Q: A glutamate on a helix, flanked by leucines, stands out at this site on a HicA family toxin from a type II toxin-antitoxin system of Bacillota. The binder is a nanobody.

The target sequence: MPHYEKLYRKMKNNPKDVRFEDLEKLMTRVGGFETLPGKGDHVVFVHPDTGVQITVDTRGKRKPLKRYIVNDCLKLFDELNPDFGKEE

The starting design: EVQLVESGGGLVQPGGSLTLSCAASGFTVRKTMMAWYRQAPGKKRELVAAILSSGSTFYMDSVKGRFTISRDNAKNSVYLQMNSLRAEDTAVYYCARLDRGYGHKMSWGQGTLVTVSS

Co-folded model of the target and the binder:
């Protein structure tokens, strides 16, 4: 899935310029997470196999996410997908 | 063989504290995600807290600020410090390790009962 590897690298290199749509694609299409609605503009990523959750303030989906949220999501992604992107 | 042995459960009043311990053997706790789960009667088992191999910690929202997961690599053990306990925290608590493979299976201990009651 080369385009998800590009998306992943972009997020790792520039976590301050990540919008919810891109994070959602990585987390759900590759990461094994599902989404649940939270309060207001919040969305909960749930990893059904482990039950790990993280609540994300989507910022109305038009603004970039807070850097710490992107980084926390990527730490979970990396722990649960340790071989992703390690072809080289 | 992977073994996880929980201890430290008991009866405590609301507002009280307990420390749960998990002694691990057959693997190194530092090298994988470790977690505490709980299951109340008639409810699904739910993740309470996790500590990643990196040392990063994650908590369910209802326990943030009250519970702290930690790891002692020299003792190959994981702990859950539970403060400001509430009746809704009553459950059997399980230590678990992430077994990386298809399906992301968890290896579980036998559990330790925590009862929060007046």
């Amino acid at each position: 899935m080369p385009h998800y590897e590009k998306l992943y690298r972009k997020m790792k290199n520039n976590p301050k310029d990540v919008r919810f749509e891109d994070l959602e694609k990585l987390m759900t299409r590759v990461g094994g997470f599902e989404t649940l609605p939270g309060k207001g503009d919040h969305v909960v990523f749930v990893h059904p196999d482990t039950g790990v959750q993280i609540t994300v303030d989507t910022r109305g989906k038009r603004k970039p996410l807070k850097r710490y949220i992107v980084n926390d999501c990527l730490k979970l992604f990396d722990e649960l997908n340790p071989d992703f992107g390690k072809e080289e | 063989e992977v073994q996880l042995v929980e201890s430290g459960g008991g009866l405590v009043q609301p507002g009280g504290s307990l420390t749960l311990s998990c002694a691990a053997s057959g693997f190194t706790v530092r090298k994988t995600m470790m977690a505490w789960y709980r299951q109340a009667p008639g409810k699904k088992r739910e993740l309470v807290a996790a500590i990643l191999s990196s040392g990063s910690t994650f908590y369910m929202d209802s326990v943030k600020g009250r519970f702290t997961i930690s790891r002692d690599n020299a003792k190959n053990s994981v702990y859950l410090q539970m403060n400001s306990l509430r009746a809704e925290d009553t459950a059997v608590y399980y230590c678990a390790r992430l077994d990386r493979g298809y399906g992301h299976k968890m290896s579980w201990g036998q559990g330790t009962l925590v009862t929060v009651s007046s």

How do the two meet?

A: Every structure and outcome here is computed rather than measured, so read each effect on binding as a prediction. Numbering runs sequentially along each chain, not by an antibody scheme.

That glutamate is the target's Glu79. The binder's Met33 (CDR1) and Ser53 (CDR2) hydrogen-bond to it, and Arg100 (CDR3) forms a salt bridge with it. In CDR2, Leu52 lies against target Lys75, Leu76 and Glu79, and Phe58 against Asp72 and Leu76. His104 (CDR3) meets target His47 and Leu80. From the framework, Tyr37 hydrogen-bonds to the backbone of target Thr50, and Leu47 covers target Gly51 and Val52.

Q: How do you rate T32S with F58Y as a change to the binder?

A: Very harmful, most likely. Binder Thr32 in CDR1 only grazes target Glu79, while Phe58 rests on the helix. Tyrosine adds a hydroxyl to that ring, but no reliable pose emerges to show which change matters.

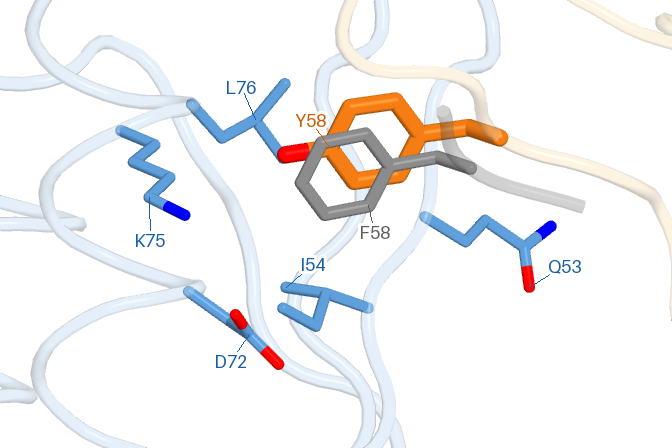
F58Y is shown near target Asp72 and Leu76, with the old side chain gray, the new one orange and target residues blue. These views use one predicted model apiece and draw its polar contacts as dashes; the discussion ignores those that don't recur across predictions.

Q: Imagine the starting design with only M33E and R100K. How would its affinity compare?

A: Much lower, by prediction. Binder Met33 sits against target Thr50, Val52 and Glu79, so a glutamate there might repel Glu79, and lysine may not reproduce arginine's bonds to it. Without a trustworthy pose, both ideas are inferences.

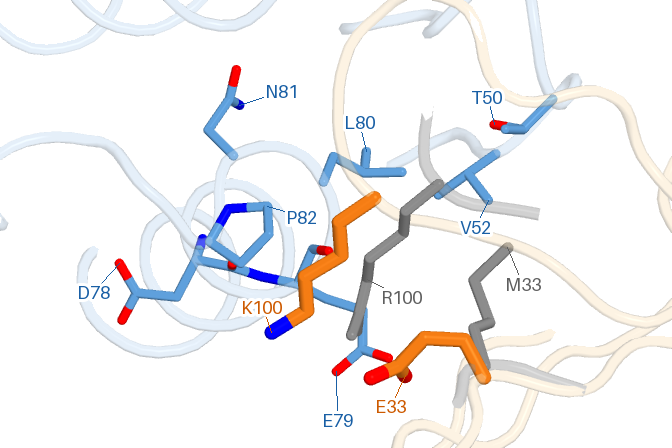
M33E and R100K are laid onto the earlier pose, beside target Val52, Glu79 and Pro82.

Q: My colleague thinks T32A with F58L binds more poorly than the start. Is that true?

A: Yes, far more poorly in the prediction. Binder Leu58 keeps target Leu76 but loses Asp72, and Ala32 makes no lasting contact. The pose shifts: binder Leu98 gains target Thr50, while Met33 loses both that contact and its backbone hydrogen bond to Glu79.

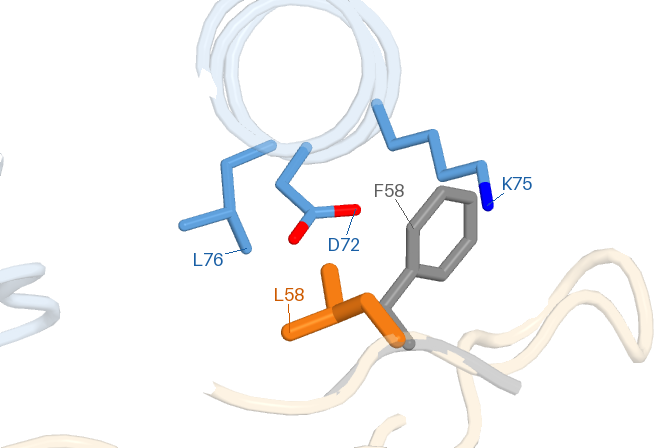
F58L is shown near target Asp72 and Leu76, with the old binder laid onto the new pose.

Q: How would you rate S53Y with L98W?

A: Strongly harmful, in all likelihood. Binder Ser53 hydrogen-bonds to target Glu79, and Leu98 in CDR3 just brushes target Thr50, Glu79 and Leu80. Large aromatics may not fit there, though this design cannot be placed reliably.

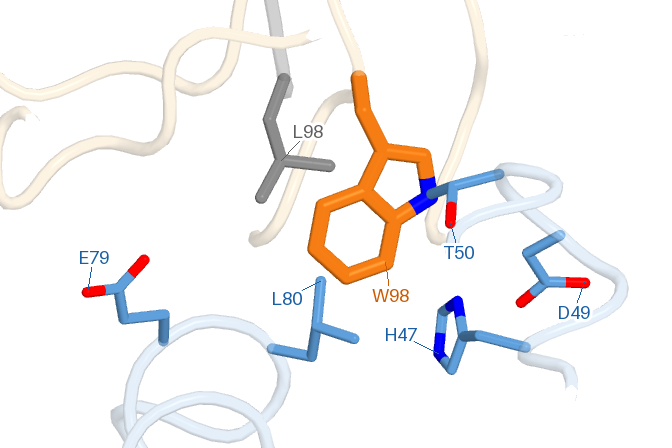
L98W is shown with target Thr50, Glu79 and Leu80.

Q: Suppose the only differences are M33K and S53N. Where does affinity land?

A: Roughly unchanged, as modelled, but in a different pose. Binder Lys33 leaves the Glu79 patch to form a salt bridge with target Glu34, hydrogen-bond to the Thr35 backbone and touch Leu36. Binder Asn53 has no stable partner. The tie therefore says little about the original site, and the start remains the best design so far.

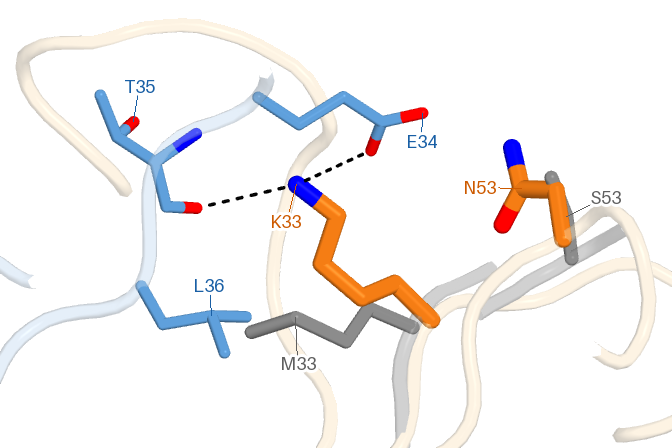
M33K and S53N are shown with target Glu34, Thr35 and Leu36, the old binder laid onto the new pose.

Q: Does M33F with H104F weaken binding, as my colleague suspects?

A: No, it is predicted to bind more strongly. Binder Phe33 lies against target Val52 and Glu79. Phe104 gives up histidine's hydrogen bond to the target Leu80 backbone, but still contacts His47 and Leu80 and adds Asp49 and Thr50. Binder Asp61, in the framework, gains a hydrogen bond to target Thr55. Broader nonpolar packing may explain the gain, though neither change is isolated. Both carry forward in the best design so far.

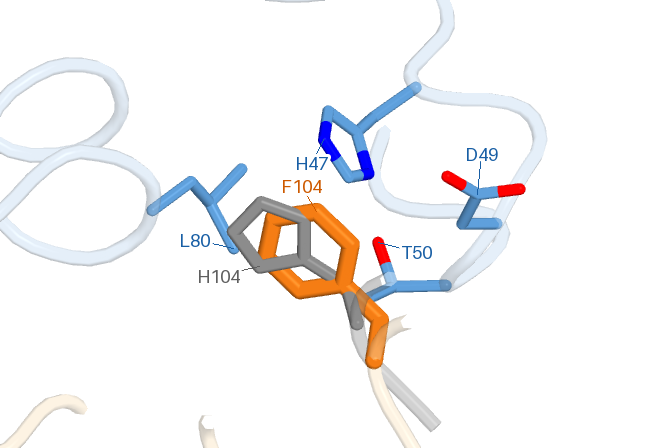
H104F is shown among target His47, Asp49, Thr50 and Leu80.

Q: What is your rating of R30E with S53I on that design?

A: Most likely very damaging. Binder Arg30 in CDR1 has no persistent contact, whereas Ser53 bonds to target Glu79. Isoleucine lacks serine's hydroxyl, a plausible cause, but there is no dependable pose to check.

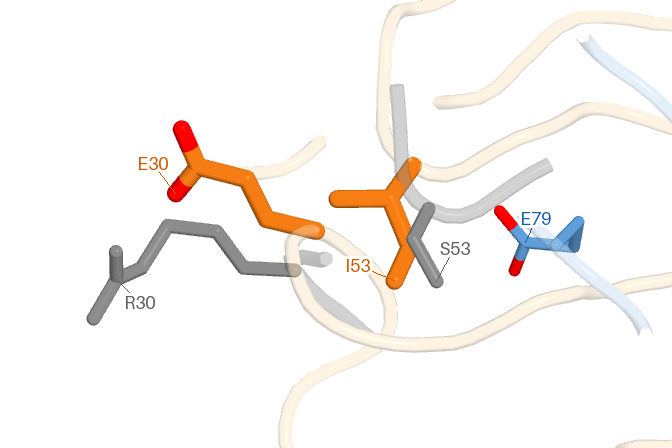
S53I and R30E are shown with target Glu79.

Q: Picture the best design so far with F33Y and S53N. How does affinity compare?

A: It is expected to be far lower, with no convincing pose. Tyrosine brings a polar group to the ring that meets target Val52, and asparagine may not match serine's bonding geometry at target Glu79. Either could be responsible.

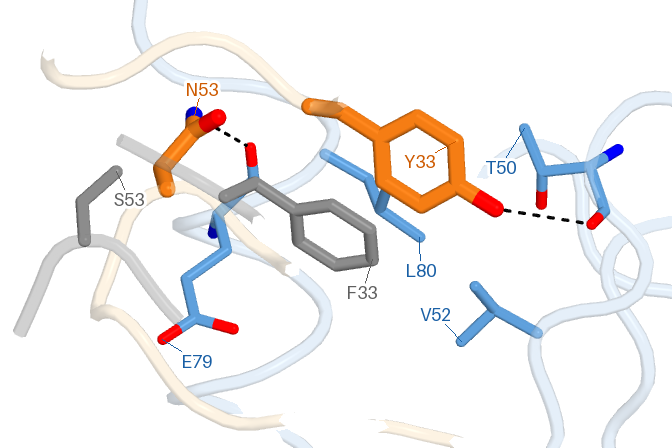
F33Y and S53N are shown near target Val52 and Glu79.

Q: My colleague expects weaker binding from L52F with R100K. Do you agree?

A: Yes, the prediction is much weaker. Binder Leu52 fits against target Lys75, Leu76 and Glu79, where a ring might be too bulky. Arg100 only skims target Glu79 and Pro82 in the best design so far. The new contacts cannot be assigned.

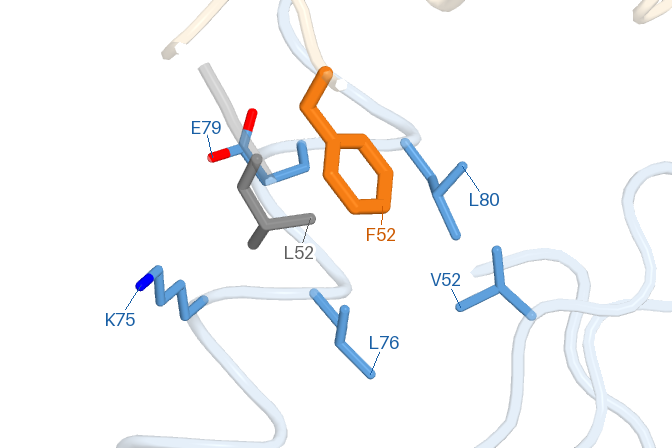
L52F is shown beside target Lys75, Leu76 and Glu79.

Q: Rate S53N with F58H.

A: Very harmful, most likely, and the binder has no settled placement. Asparagine alters a partner of target Glu79, while histidine offers target Leu76 a smaller, more polar ring that may pack less well.

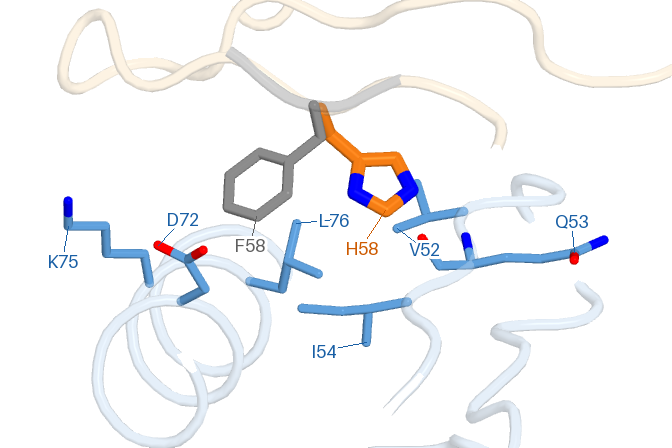
F58H is laid onto the earlier pose, near target Asp72 and Leu76.

Q: Imagine L52F paired with F104P. What happens to affinity?

A: Computed affinity falls sharply. In a shifted pose, binder Phe52 keeps only target Glu79, and Pro104 hardly reaches target Asp49. Binder Phe33 loses target Val52, Phe58 loses Leu76, and Asp61 loses its bond to Thr55, so the loosening extends across the interface.

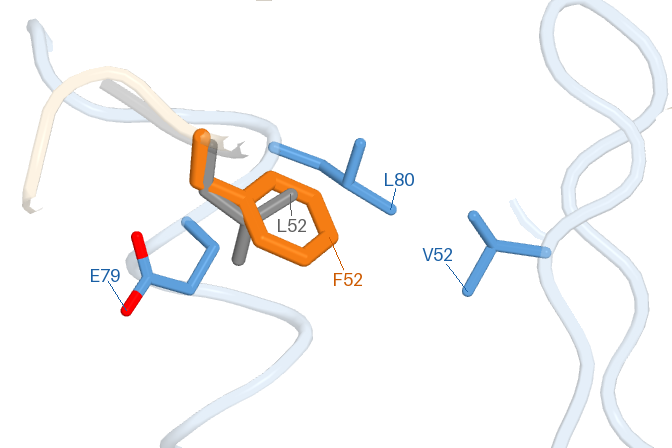
L52F is shown with target Val52, Glu79 and Leu80, the old binder laid onto the new pose.

Q: Is F58W with F104I a poorer binder, as my colleague believes?

A: Yes, by a wide predicted margin. The pose shifts, and binder Trp58 trades the helix for target Gln53 on a strand, touching it and hydrogen-bonding to its backbone. Binder Ile104 only grazes the patch phenylalanine covered, and Asp61 loses target Thr55. The new bond apparently does not repay these losses.

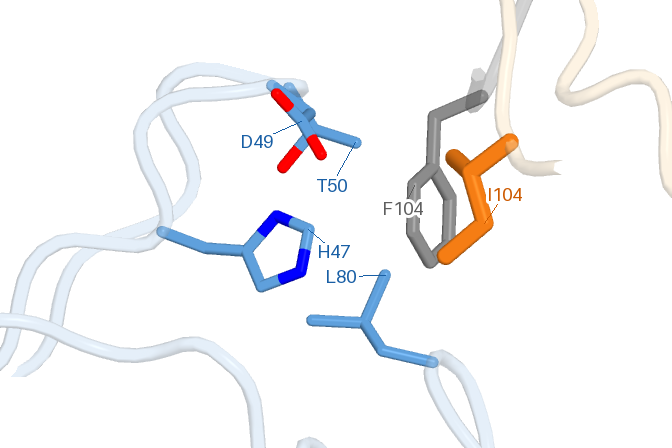
F104I is shown among target His47, Asp49, Thr50 and Leu80.

Q: How do you rate R30S with L52I?

A: Beneficial, most likely. Binder position 30 has no steady partner before or after, and Ile52 meets the same target residues as leucine: Lys75, Leu76 and Glu79. The gains lie nearby. Binder Phe33 adds target Leu80 and a backbone hydrogen bond to Glu79, and binder Phe58 adds target Val52. Isoleucine branches closer to the backbone and may let its neighbours settle in, but the two changes cannot be separated. Both join the best design so far.

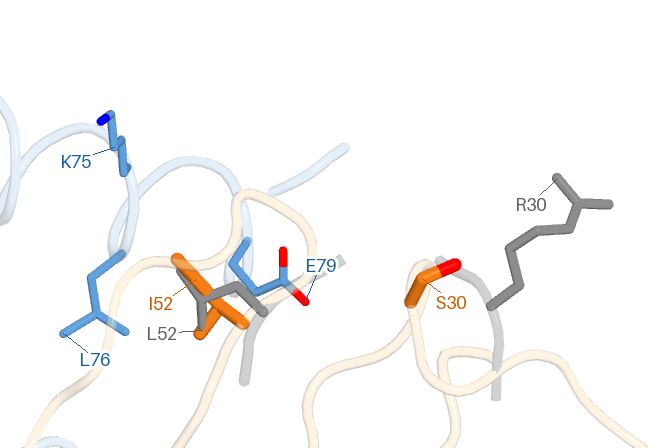
L52I and R30S are shown with target Lys75, Leu76 and Glu79.

Q: Suppose that design takes F33M and F104P. How would affinity compare?

A: Far lower, as modelled. Binder Met33 holds target Val52 and Glu79 but not Leu80, and Pro104 retains only target His47. Binder Ile52 loses target Leu76, and Phe58 loses Val52. New contacts from binder Ser56, Arg100 and Met106, to target Lys75, Pro82 and Thr50 respectively, seem not to compensate.

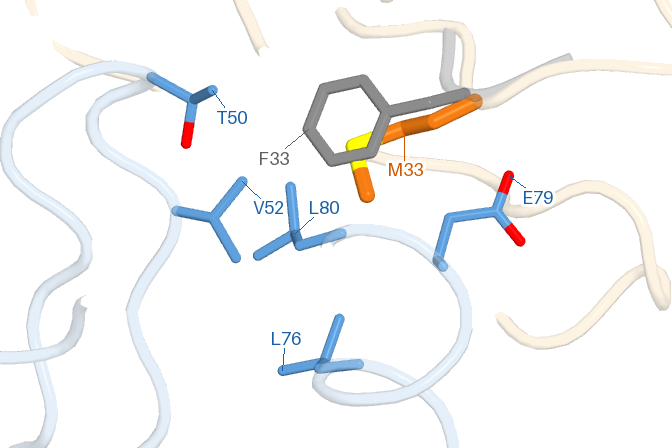
F33M is shown near target Val52, Glu79 and Leu80.

Q: My colleague thinks F58Y with F104L binds less well. Your opinion?

A: The prediction agrees, and the drop is large. Binder Tyr58 keeps target Val52 and Leu76 but loses Ile54 and Asp72, while the smaller Leu104 scarcely reaches target His47, Asp49 and Leu80. Binder Phe33 gains target Thr50, but Asp61 loses Thr55. Even these conservative changes appear to loosen the fit.

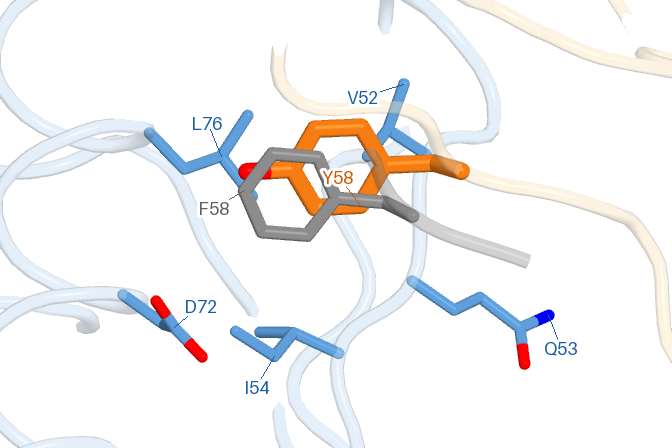
F58Y is shown with target Val52, Ile54, Asp72 and Leu76.

Q: What rating does T32Y with F58R get?

A: Most likely very harmful. Binder Tyr32, like threonine, only brushes target Glu79. Arg58 exchanges the ring's largely hydrophobic packing for a hydrogen bond to the target Asp72 backbone, probably a poor trade. Binder Phe33 also loses target Leu80, Asp61 loses Thr55, and Arg100 loses its salt bridge to Glu79.

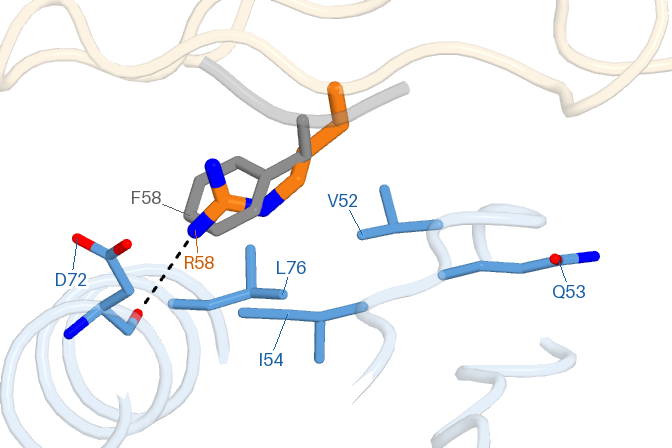
F58R is shown beside target Val52, Ile54, Asp72 and Leu76.

Q: Imagine only I52M and F104E differ from the best design so far. What of affinity?

A: It is predicted to be much lower, with no credible pose. Flexible methionine replaces a compact side chain on the target helix. Glutamate removes a ring and would put negative charge near target Asp49, which may repel it.

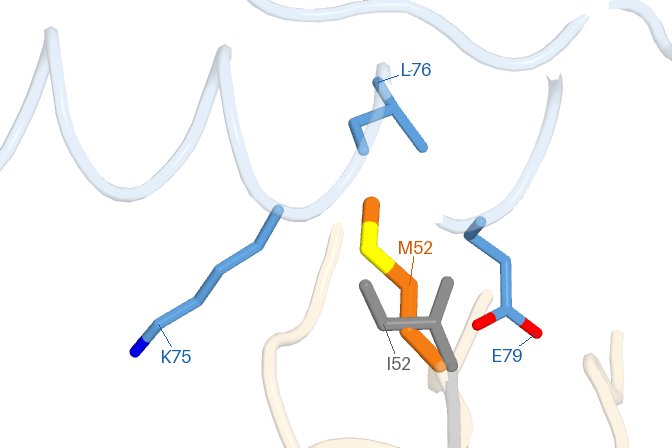
I52M is laid onto the earlier pose, beside target Lys75, Leu76 and Glu79.

Q: Does F58W with R100K bind more poorly, as my colleague says?

A: Yes, computed binding is far weaker. Tryptophan may be too large for the space binder Phe58 fills, and lysine may not preserve Arg100's salt bridge to target Glu79. The pose is too uncertain to decide.

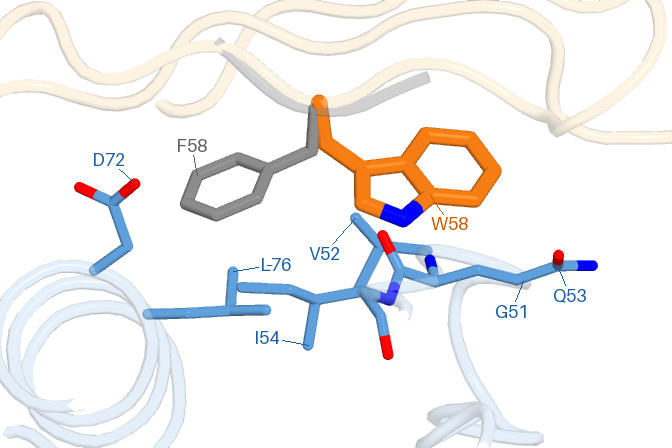
F58W is laid onto the earlier pose, near target Val52, Ile54, Asp72 and Leu76.

Q: Which design is best overall?

A: The one carrying R30S, M33F, L52I and H104F. It is predicted to bind far better than the start, and its interface is modelled with confidence.

Its sequence: EVQLVESGGGLVQPGGSLTLSCAASGFTVSKTFMAWYRQAPGKKRELVAAIISSGSTFYMDSVKGRFTISRDNAKNSVYLQMNSLRAEDTAVYYCARLDRGYGFKMSWGQGTLVTVSS

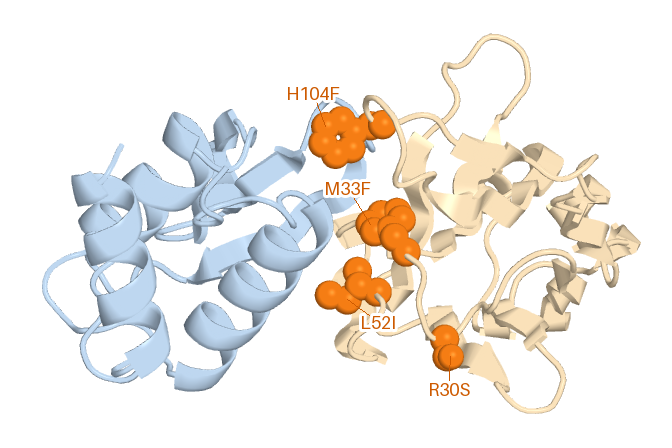
The whole final complex is shown with the target pale blue, the binder pale orange and side chains that differ from the start as orange spheres.

Q: What does this target want from a binder?

A: The predictions favor close-fitting nonpolar side chains around polar contacts to target Glu79. On the binder, that means phenylalanine at 33 against target Val52, Glu79 and Leu80, isoleucine at 52 along the helix, phenylalanine at 58 between helix and strand, and phenylalanine at 104 across target His47, Asp49, Thr50 and Leu80. They also favor keeping binder Ser53 and Arg100 as partners for the glutamate. Framework Tyr37, Leu47 and Asp61 make supporting contacts, though no design varies them.

The predictions disfavor designs that replace Phe58, enlarge Ser53 at this site, put a ring at 52, swap Arg100 for lysine, or trade Phe104 for an aliphatic residue, proline or an acid. Because every change comes paired with another, these warnings apply most firmly to the combinations described.